The target was a ChuX/HutX family heme-like substrate-binding protein from Betaproteobacteria.

Target sequence: MREDAVEQLLRRAAAIEAPIMVFAGNGGMIQIHTGPVRNVQVVGDWLNVLDPDFNLHLRTDLIAEAWVTRKPGDNGVVSSLELFDERGESLATFFGERKPGRPERAEWVKLLGELPPQEKADVA

Starting antibody Fv, numbered sequentially along each chain: VH: EVQLVESGGGVVQPGGSLRLSCAASGFTFDVDIEHWVRQAPGKGLEWVSVIYWSSDIIYYADSVKGRFSISRDDSKNSLYLQMNSLRTEDTALYYCAKTYAAADPDNPNTWTVQMVWGQGTTVTVSS VL: QSVLTQPPSASGTPGQRVTISCSGSSSDIDIDYVNWYQQLPGTAPKLLIYSALMRASGVPDRFSGSKSGTSASLAISGLQSEDEADYYCAAKDYDTGRVFGGGTKLTVL

Computed backbone of the complex, before any changes:
């Protein structure tokens, strides 16, 4: 179920042509893709985007937590999907593409709002 | 295989109304986008309206805003276009279309964007 | 009034390569999501290229898409007589959803 969130996001973004931003990095760098996701391929534990202008290879078995965040911004709410490993380190962060002076695209807000919620830990 | 069939076209006077229908058969998909596209005789294609699954994101061409209303009923696999206050420039062949993602038949590990079109239904607006 | 501009016509001889351009004149056009459609006489349009670069399933390898700046192009190599058709680009529009270019009539000589 948890791995389904990012796979569903990318497949659905491709299906409805919703442009995205993908941030991936470490303590010394961040790499950013802005634009479409076209073809999504799953091979074993790897979720892959193999577009001519964008390659992403993500080990879905290493995702320990996935969070949808919504924060105020200058042109309305900014929504993201953030992925973390078991050590709490960021694996990747996904945003909808935004044009200067414009709010988030409605299709991005819809995609995030329809992701399966992560099961909450109850204090029992 | 997904197939689309339009119906409801006809001849109507200016100011009249028509309701077009598009029946889908075959698989239903998790998410999709449905479209109405028209082509006046001897003219190019015009995108009329777009509706996303769950009917919560809808777009209209400027030429039809306020007069046309798109809707979909996923329980009946049907797409509709209610056309009111019709004008002679609305005369066209109206296509429905569906965009979706599915496994590529030639590369089943890869999901690709696919699109299917109906054959169209004719609307003539004349006095 | 088209937001996307295509040449009204193009031509080539069998075996040659032809390109058809599509350029946007507005910041509301998303060039990364230009699609290309083929319309044979008397038929519904057929998707050839999606998201500027990707060939749709079942479309021969001789069709390809490219983008540069605010423009997209459709290329047809190894031109065949059955490629004679109307070709349309289309793009996402922030306000109206999607718009078509004016169309290009391709003649195979």
């Amino acid at each position: 179920m948890r791995e389904d969130a990012v796979e569903q996001l990318l497949r659905r973004a491709a299906a409805i042509e919703a442009p995205i931003m993908v941030f991936a990095g470490n303590g010394g760098m961040i790499q950013i893709h802005t634009g479409p996701v076209r073809n999504v391929q799953v091979v074993g534990d790897w979720l892959n985007v193999l577009d001519p202008d964008f390659n992403l290879h993500l080990r879905t078995d290493l995702i320990a937590e996935a969070w949808v965040t919504r924060k105020p911004g200058d042109n309305g709410v900014v929504s993201s999907l953030e992925l973390f490993d078991e050590r709490g380190e960021s694996l990747a962060t996904f945003f909808g593409e935004r044009k200067p002076g414009r709010p988030e695209r409605a299709e991005w807000v819809k995609l995030l709002g329809e992701l399966p919620p992560q099961e909450k830990a109850d204090v029992a | 295989e997904v197939q689309l069939v339009e119906s409801g076209g006809g001849v109507v006077q200016p100011g009249g109304s028509l309701r077009l229908s598009c029946a889908a058969s075959g698989f239903t998909f998790d998410v999709d986008i449905e479209h109405w596209v028209r082509q006046a005789p001897g003219k190019g294609l015009e995108w009329v309206s777009v509706i996303y699954w769950s009917s919560d994101i809808i777009y209209y061409a400027d030429s039809v805003k306020g007069r046309f209303s798109i809707s979909r009923d996923d329980s009946k696999n049907s797409l509709y276009l209610q056309m009111n206050s019709l004008r002679t420039e609305d005369t066209a062949l109206y296509y429905c279309a569906k965009t979706y993602a599915a496994a590529d038949p030639d590369n089943p590990n890869t999901w690709t964007v696919q699109m299917v079109w109906g054959q169209g239904t004719t609307v003539t607006v004349s006095s | 009034q088209s937001v996307l501009t295509q040449p009204p016509s193009a031509s080539g001889t069998p075996g040659q390569r032809v390109t058809i351009s599509c350029s946007g004149s507005s910041s509301d056009i998303d060039i990364d999501y230009v699609n290309w459609y083929q319309q044979l006489p008397g038929t519904a349009p057929k998707l050839l290229i999606y998201s500027a670069l990707m060939r749709a399933s079942g479309v021969p390898d001789r069709f390809s898409g490219s983008k540069s700046g605010t423009s997209a192009s459709l290329a047809i190599s190894g031109l065949q007589s059955e490629d004679e058709a109307d070709y349309y680009c289309a793009a996402k529009d922030y306000d109206t959803g999607r718009v078509f270019g004016g169309g290009t009539k391709l003649t195979v000589l």

Every structure and binding outcome here was computed, and nothing was measured.

Round 1 tried heavy-chain Y52F in CDR-H2, where the tyrosine lay against target I16. Predicted binding was essentially unchanged, and the starting design remained the parent sequence. The phenylalanine kept I16 and also reached target E107, suggesting that the ring mattered more than its hydroxyl.

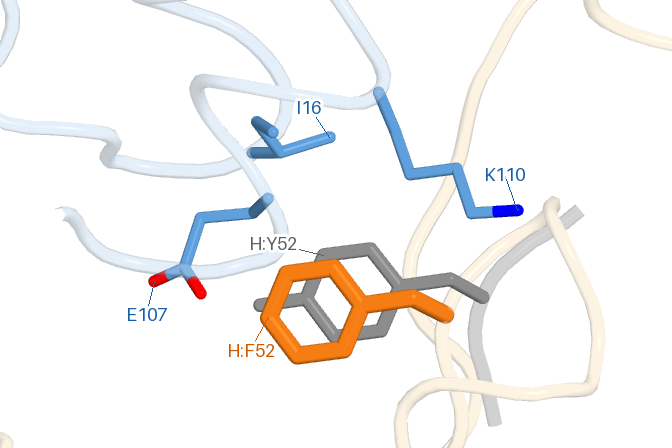
Heavy-chain Y52F near target I16, E107 and K110, with the old side chain gray, the new one orange and target residues blue. Each close-up shows one of several predicted models, with close polar atoms joined by dashes; the discussion ignores those that don't recur across predictions.

Round 2 combined heavy-chain W53F+T110G with light-chain S51G+R98S. Respectively, the old residues covered target I16, K110 and L111 while hydrogen-bonding to E114; touched N39 and hydrogen-bonded to Q41; held R38 through backbone and side chain; and salt-bridged to E17. Predicted affinity held level, and the parent sequence stayed. Heavy-chain F53 kept all but E114, and light-chain G51 kept its backbone bond. The lost polar contacts seemed dispensable in this combination.

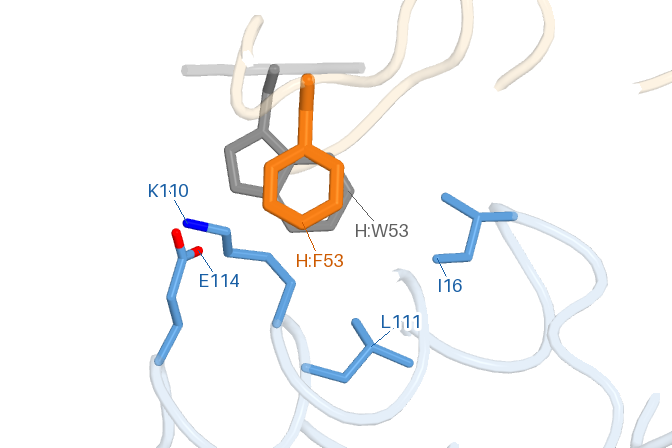
Heavy-chain W53F with target I16, K110, L111 and E114.

Round 3 made heavy-chain S54P, at a CDR-H2 serine that grazed target K110 and E114. The modelled interaction got weaker, and the change was dropped. Proline met E114, but neighboring heavy-chain W53 lost its packing against target I16, K110 and L111. The rigid backbone may have displaced the tryptophan.

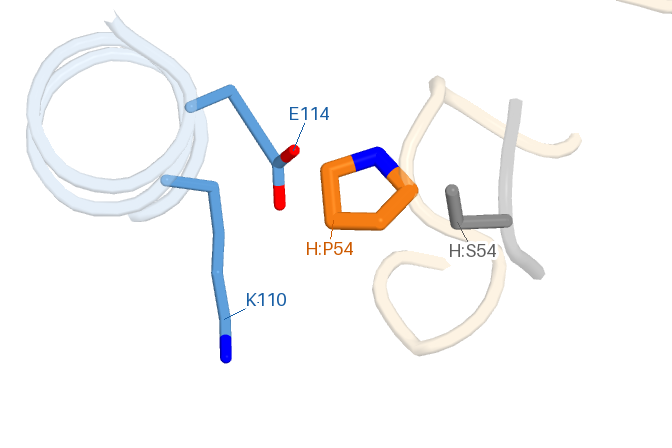
Heavy-chain S54P with target K110 and E114.

Round 4 joined heavy-chain I57V+Y59N+Y100L to light-chain K92Q. The isoleucine rested against target A106 and E107, the tyrosines brushed E107 and A15 respectively, and the lysine salt-bridged to E107. The set was inferior by the score and was discarded. Heavy-chain V57 shifted to target A106 and K110, while light-chain Q92 hydrogen-bonded to target R105 and the E17 backbone. Reduced contact with E107 may have hurt, though no change was isolated.

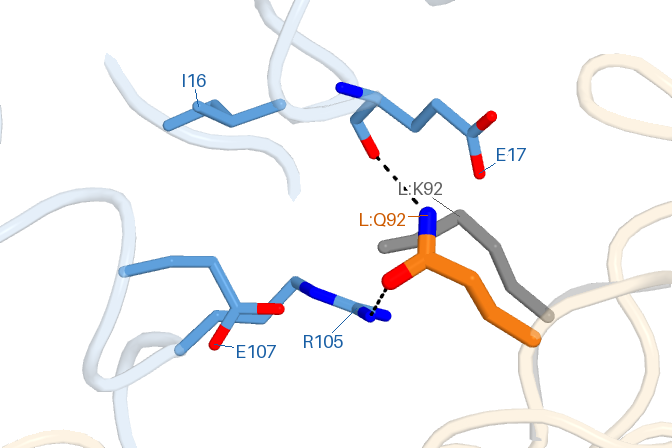
Light-chain K92Q with target I16, E17, R105 and E107.

Round 5 tested heavy-chain F29D, at a CDR-H1 position with no lasting target contact. Predicted affinity rose, and this became the parent sequence. The aspartate made no steady contact either. Heavy-chain N109 gained a backbone hydrogen bond to target V42, while salt bridges to target R12 and R102 disappeared. That bond had also appeared in designs with weaker predicted binding, so the contacts did not explain the gain.

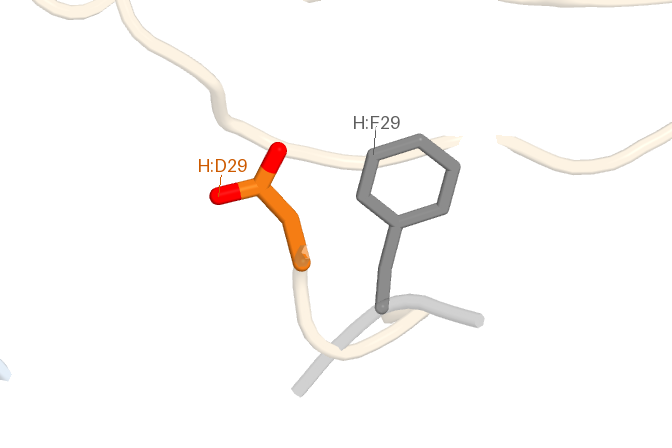
Heavy-chain F29D, with no target residue close enough to draw.

Round 6 introduced heavy-chain T99R in CDR-H3, where threonine only skimmed target A15. The change was predicted to diminish binding and was set aside. Arginine salt-bridged to target E17 and hydrogen-bonded to the A15 backbone, but heavy-chain T110 and V113 lost their packing with target N39 and A14. In this background, fitting the long side chain may have disturbed the loop.

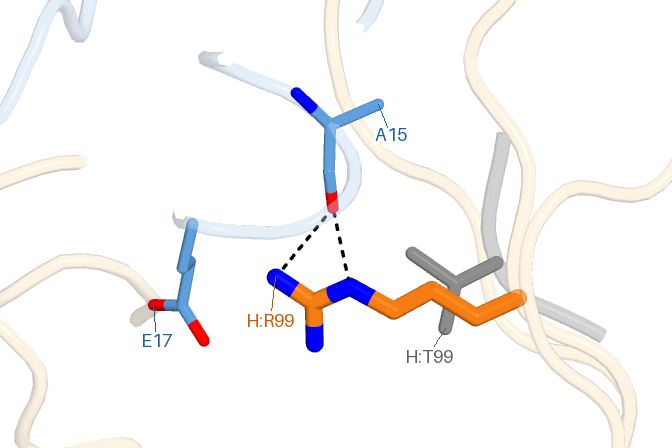
Heavy-chain T99R with target A15 and E17.

Round 7 applied heavy-chain I33V+Y52N+T99V+N109V. The isoleucine touched target I16, the tyrosine I16 and E107, the threonine just reached A15, and the asparagine's backbone paired with V42. Predicted binding was far weaker, leaving the parent sequence in place. Heavy-chain V33 kept I16 and V109 kept the backbone bond, but N52 lost both of the ring's contacts. Since phenylalanine had been tolerated there, removing the ring was a plausible but unisolated cause.

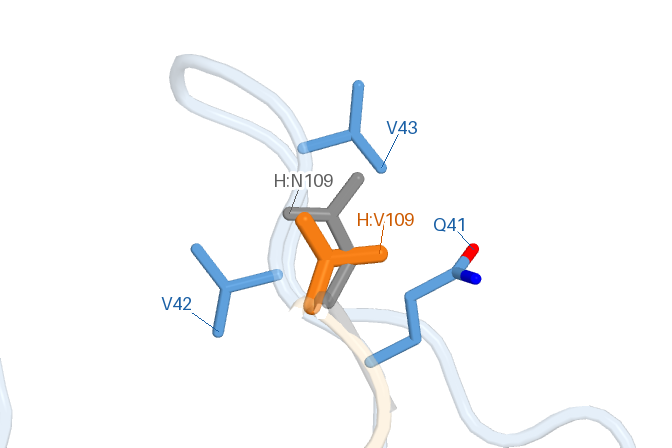
Heavy-chain N109V with target Q41, V42 and V43.

Round 8 paired heavy-chain V31P+I57L with light-chain Y33G+N35D. The valine was at the edge of target R12, the isoleucine met A106 and E107, the tyrosine spanned E17, P19 and P36, and the asparagine grazed E17. Predicted affinity fell sharply, and none was kept. Heavy-chain P31 and L57 still met the same target residues. Light-chain G33, however, lost every contact, and D35 put a negative charge beside target E17. Either the gap or the repulsion could have contributed.

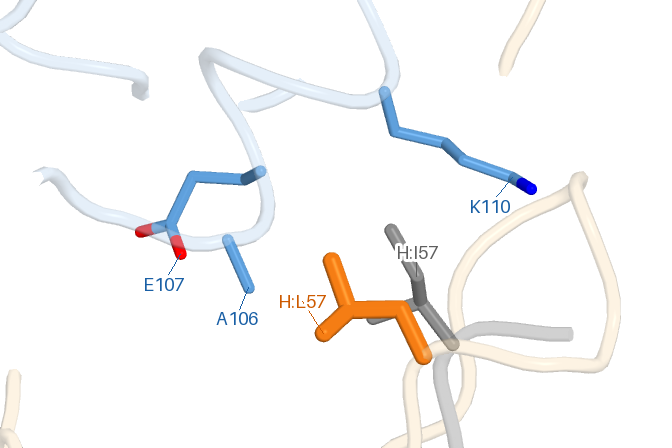
Heavy-chain I57L with target A106, E107 and K110.

Round 9 brought together heavy-chain I33L+T99R+N109R and light-chain T96D. The old heavy-chain residues touched target I16, skimmed A15 and backbone-bonded to V42, respectively; the light-chain threonine in CDR-L3 had no steady partner. The combination was predicted to boost binding, and all four entered the parent sequence. The I16 and V42 contacts survived. Heavy-chain R99 salt-bridged to target E17 and hydrogen-bonded to the A14 and A15 backbone at a helix end, where exposed carbonyls suit a positive donor. Light-chain D96 salt-bridged to target R105, despite nearby E107. Because T99R alone had lowered predicted affinity, the gain presumably relied on one or more of its companions.

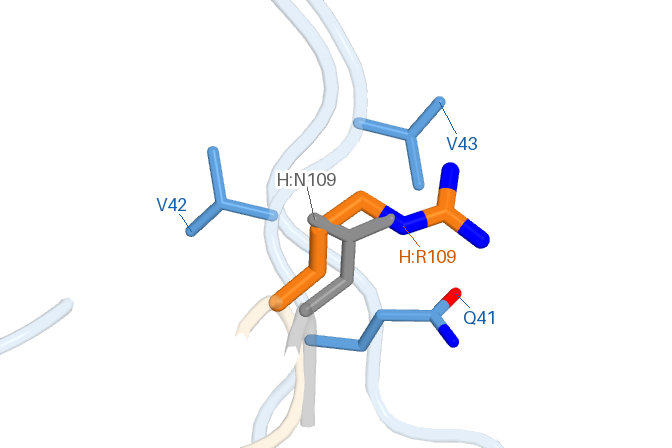
Heavy-chain N109R with target Q41, V42 and V43.

Round 10 tried heavy-chain D29V+D30T+S54D with light-chain L53I. In the parent sequence, heavy-chain D29 now salt-bridged to target R12, D30 was free and S54 touched target K110; the leucine lay against target R38, P52 and D53. The score hardly moved, so nothing was adopted. Heavy-chain D32 took over the R12 bridge, possibly compensating, and D54 gained a bridge to K110 but sat near acidic target E114. Light-chain I53 retained R38 and P52.

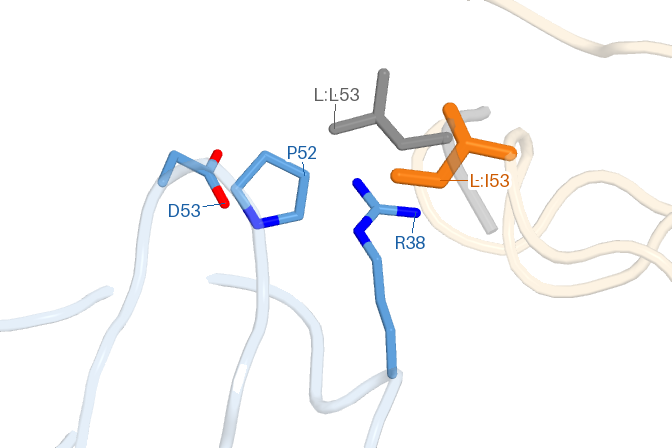
Light-chain L53I with target R38, P52 and D53.

Round 11 made heavy-chain D29N+L33P+D56S and light-chain D96S. The three aspartates had bridged to target R12, K110 and R105, respectively, and the leucine had contacted I16. The modelled interaction got much weaker, and the set was rejected. All three bridges went, with the serines hydrogen-bonding to target E114 and E107 instead, and the proline met A15 rather than I16. Lost charge pairing and lost hydrophobic cover were both possible causes.

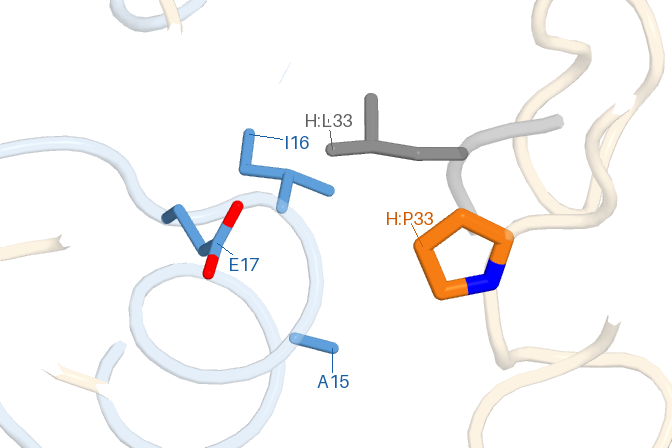
Heavy-chain L33P with target A15, I16 and E17.

Round 12 combined heavy-chain R99H+T112A with light-chain Y33F+S51R. The arginine engaged target A14, A15 and E17, the threonine brushed N39, the tyrosine covered E17, P19 and P36, and the serine held R38. The result was far inferior by the score and was not retained. Heavy-chain H99 made only glancing contact, whereas light-chain F33 preserved the ring's packing. Light-chain R51 took up bonds to target E17 and the A14 backbone, but lay against positively charged R38. Moving the arginine across the interface apparently did not reproduce the earlier fit, though the changes could not be separated.

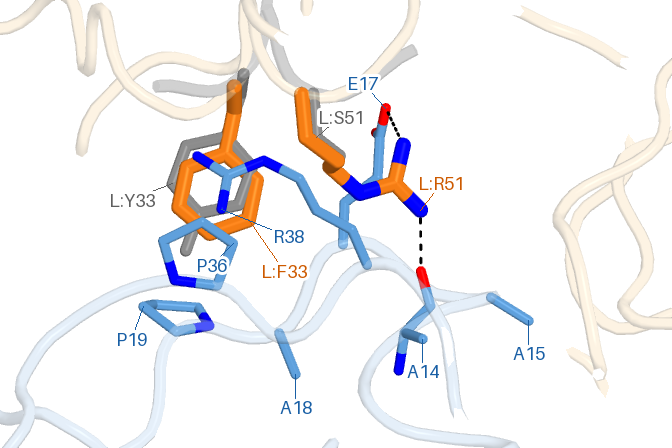
Light-chain Y33F+S51R with target A14, A15, E17, A18, P19, P36 and R38.

Round 13 tested light-chain Y94I in CDR-L3, where the ring leaned on target K99. Predicted affinity was about the same, and the parent sequence stood. Isoleucine only grazed target R102, suggesting that the aromatic contact contributed little.

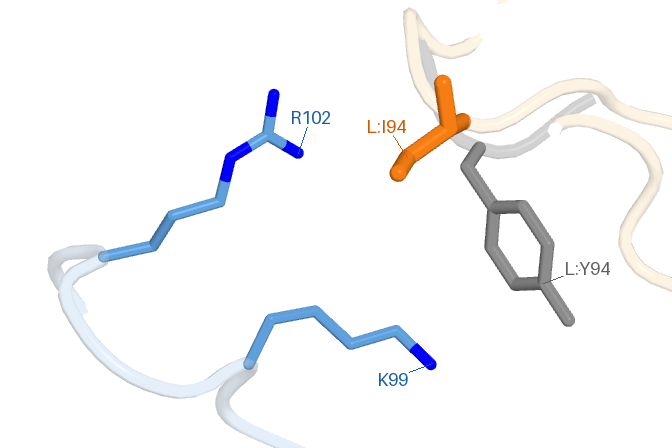
Light-chain Y94I with target K99 and R102.

Round 14 introduced light-chain S51D in CDR-L2, where serine touched target R38 and bonded to it through the backbone. Predicted binding was weaker, so serine stayed. Aspartate kept both contacts but formed no salt bridge with R38 and approached target E17. Like-charge repulsion probably outweighed any attraction to the arginine.

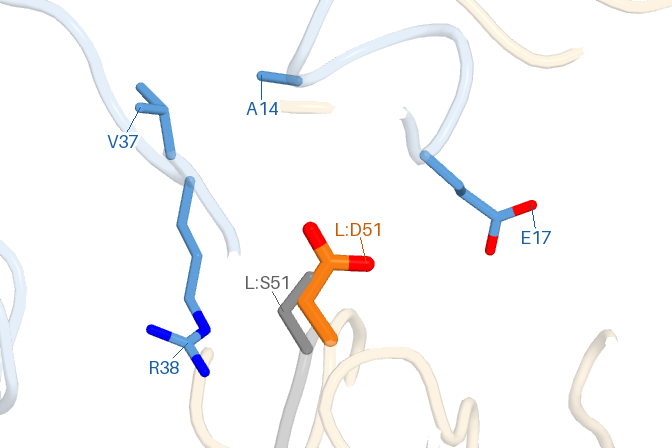
Light-chain S51D with target A14, E17, V37 and R38.

Round 15 joined heavy-chain D29Y+S54V+R109T to light-chain Y33V. The old residues, in order, bridged to target R12, touched K110, backbone-bonded to V42, and covered E17, P19 and P36. The modelled interaction was comparable, and the parent sequence was kept. Heavy-chain D32 again picked up R12, V54 reached target K110 and E114, and T109 held the backbone bond. Light-chain V33 retained E17 and P36, so a smaller hydrophobic group seemed sufficient in this setting.

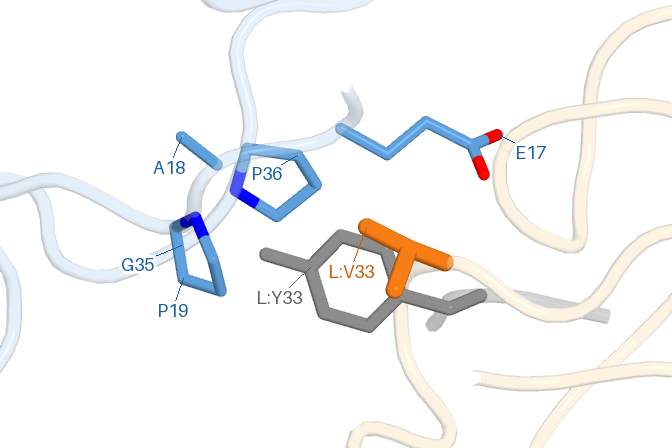
Light-chain Y33V with target E17, A18, P19, G35 and P36.

Round 16 made heavy-chain R109L in CDR-H3, where arginine's only steady contact was its backbone bond to target V42. Predicted binding held steady, and arginine remained. Leucine made the same bond, as every residue tried there had, consistent with strand pairing that depended little on the side chain.

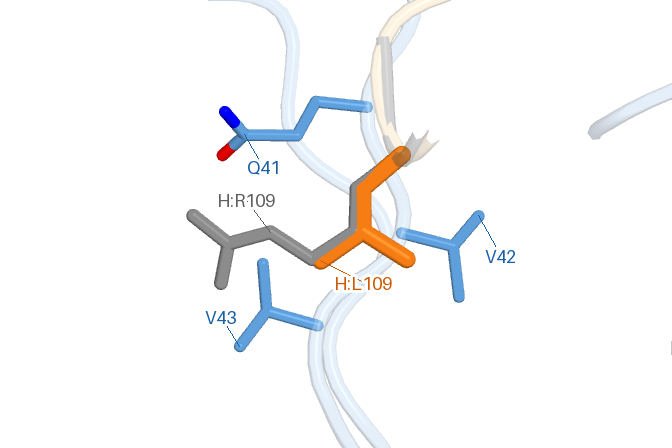
Heavy-chain R109L with target Q41, V42 and V43.

Round 17 tried light-chain L53N in CDR-L2, where leucine nestled against target R38, P52 and D53. Predicted affinity fell, and the change was dropped. Asparagine hydrogen-bonded to R38 but gave up the packing. With isoleucine tolerated earlier in a combination, this site appeared to prefer a nonpolar group against the proline ring and the arginine's aliphatic stem.

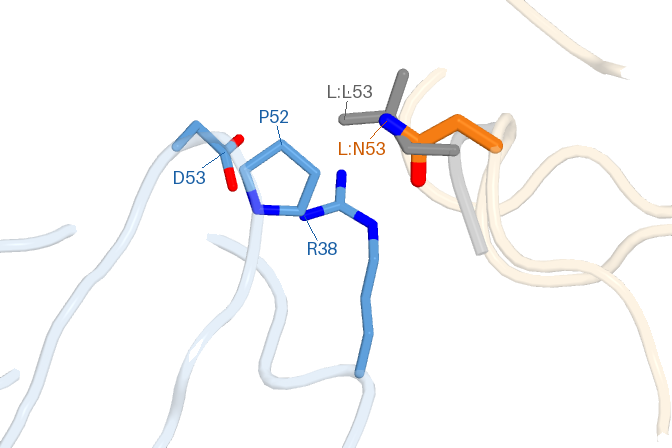
Light-chain L53N with target R38, P52 and D53.

The best design came from round 9 and carried heavy-chain F29D+I33L+T99R+N109R and light-chain T96D. Its predicted binding was far stronger than the starting design's, and its interface was modelled with confidence.

Final sequence: VH: EVQLVESGGGVVQPGGSLRLSCAASGFTDDVDLEHWVRQAPGKGLEWVSVIYWSSDIIYYADSVKGRFSISRDDSKNSLYLQMNSLRTEDTALYYCAKRYAAADPDNPRTWTVQMVWGQGTTVTVSS VL: QSVLTQPPSASGTPGQRVTISCSGSSSDIDIDYVNWYQQLPGTAPKLLIYSALMRASGVPDRFSGSKSGTSASLAISGLQSEDEADYYCAAKDYDDGRVFGGGTKLTVL

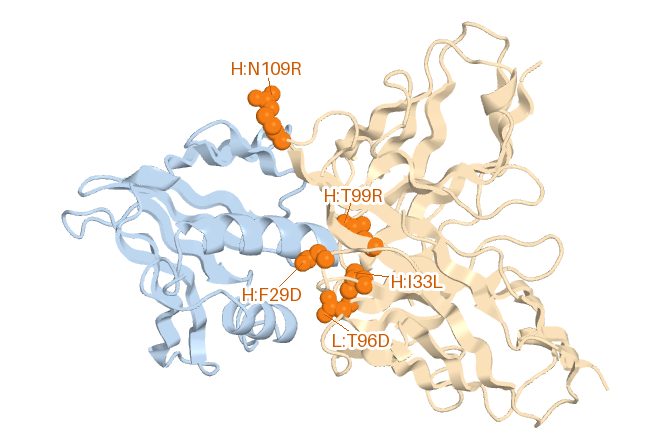
The final complex, with the target pale blue, the binder pale orange and side chains that differ from the start as orange spheres.

The predictions favored hydrophobic cover over target I16 and the helix bearing K110, supplied by an aliphatic residue at heavy-chain 33 and aromatic rings at 52 and 53. They also favored nonpolar bulk at light-chain 53, against target R38 and P52, and probably at light-chain 33, against P36. Heavy-chain 109 and 111 paired with target V42 and V40 through the backbone, with wide side-chain freedom at 109.

Charge depended on context. The best model placed heavy-chain R99 at target E17, heavy-chain D56 at K110 and light-chain D96 at R105, although the arginine was favored only alongside other changes. Aspartate beat phenylalanine at heavy-chain 29, but its bridge to target R12 appeared replaceable. The predictions argued against acids near target E17, proline at heavy-chain 54, and trading hydrophobic packing for a lone hydrogen bond. Light-chain 51 fared best when small and neutral.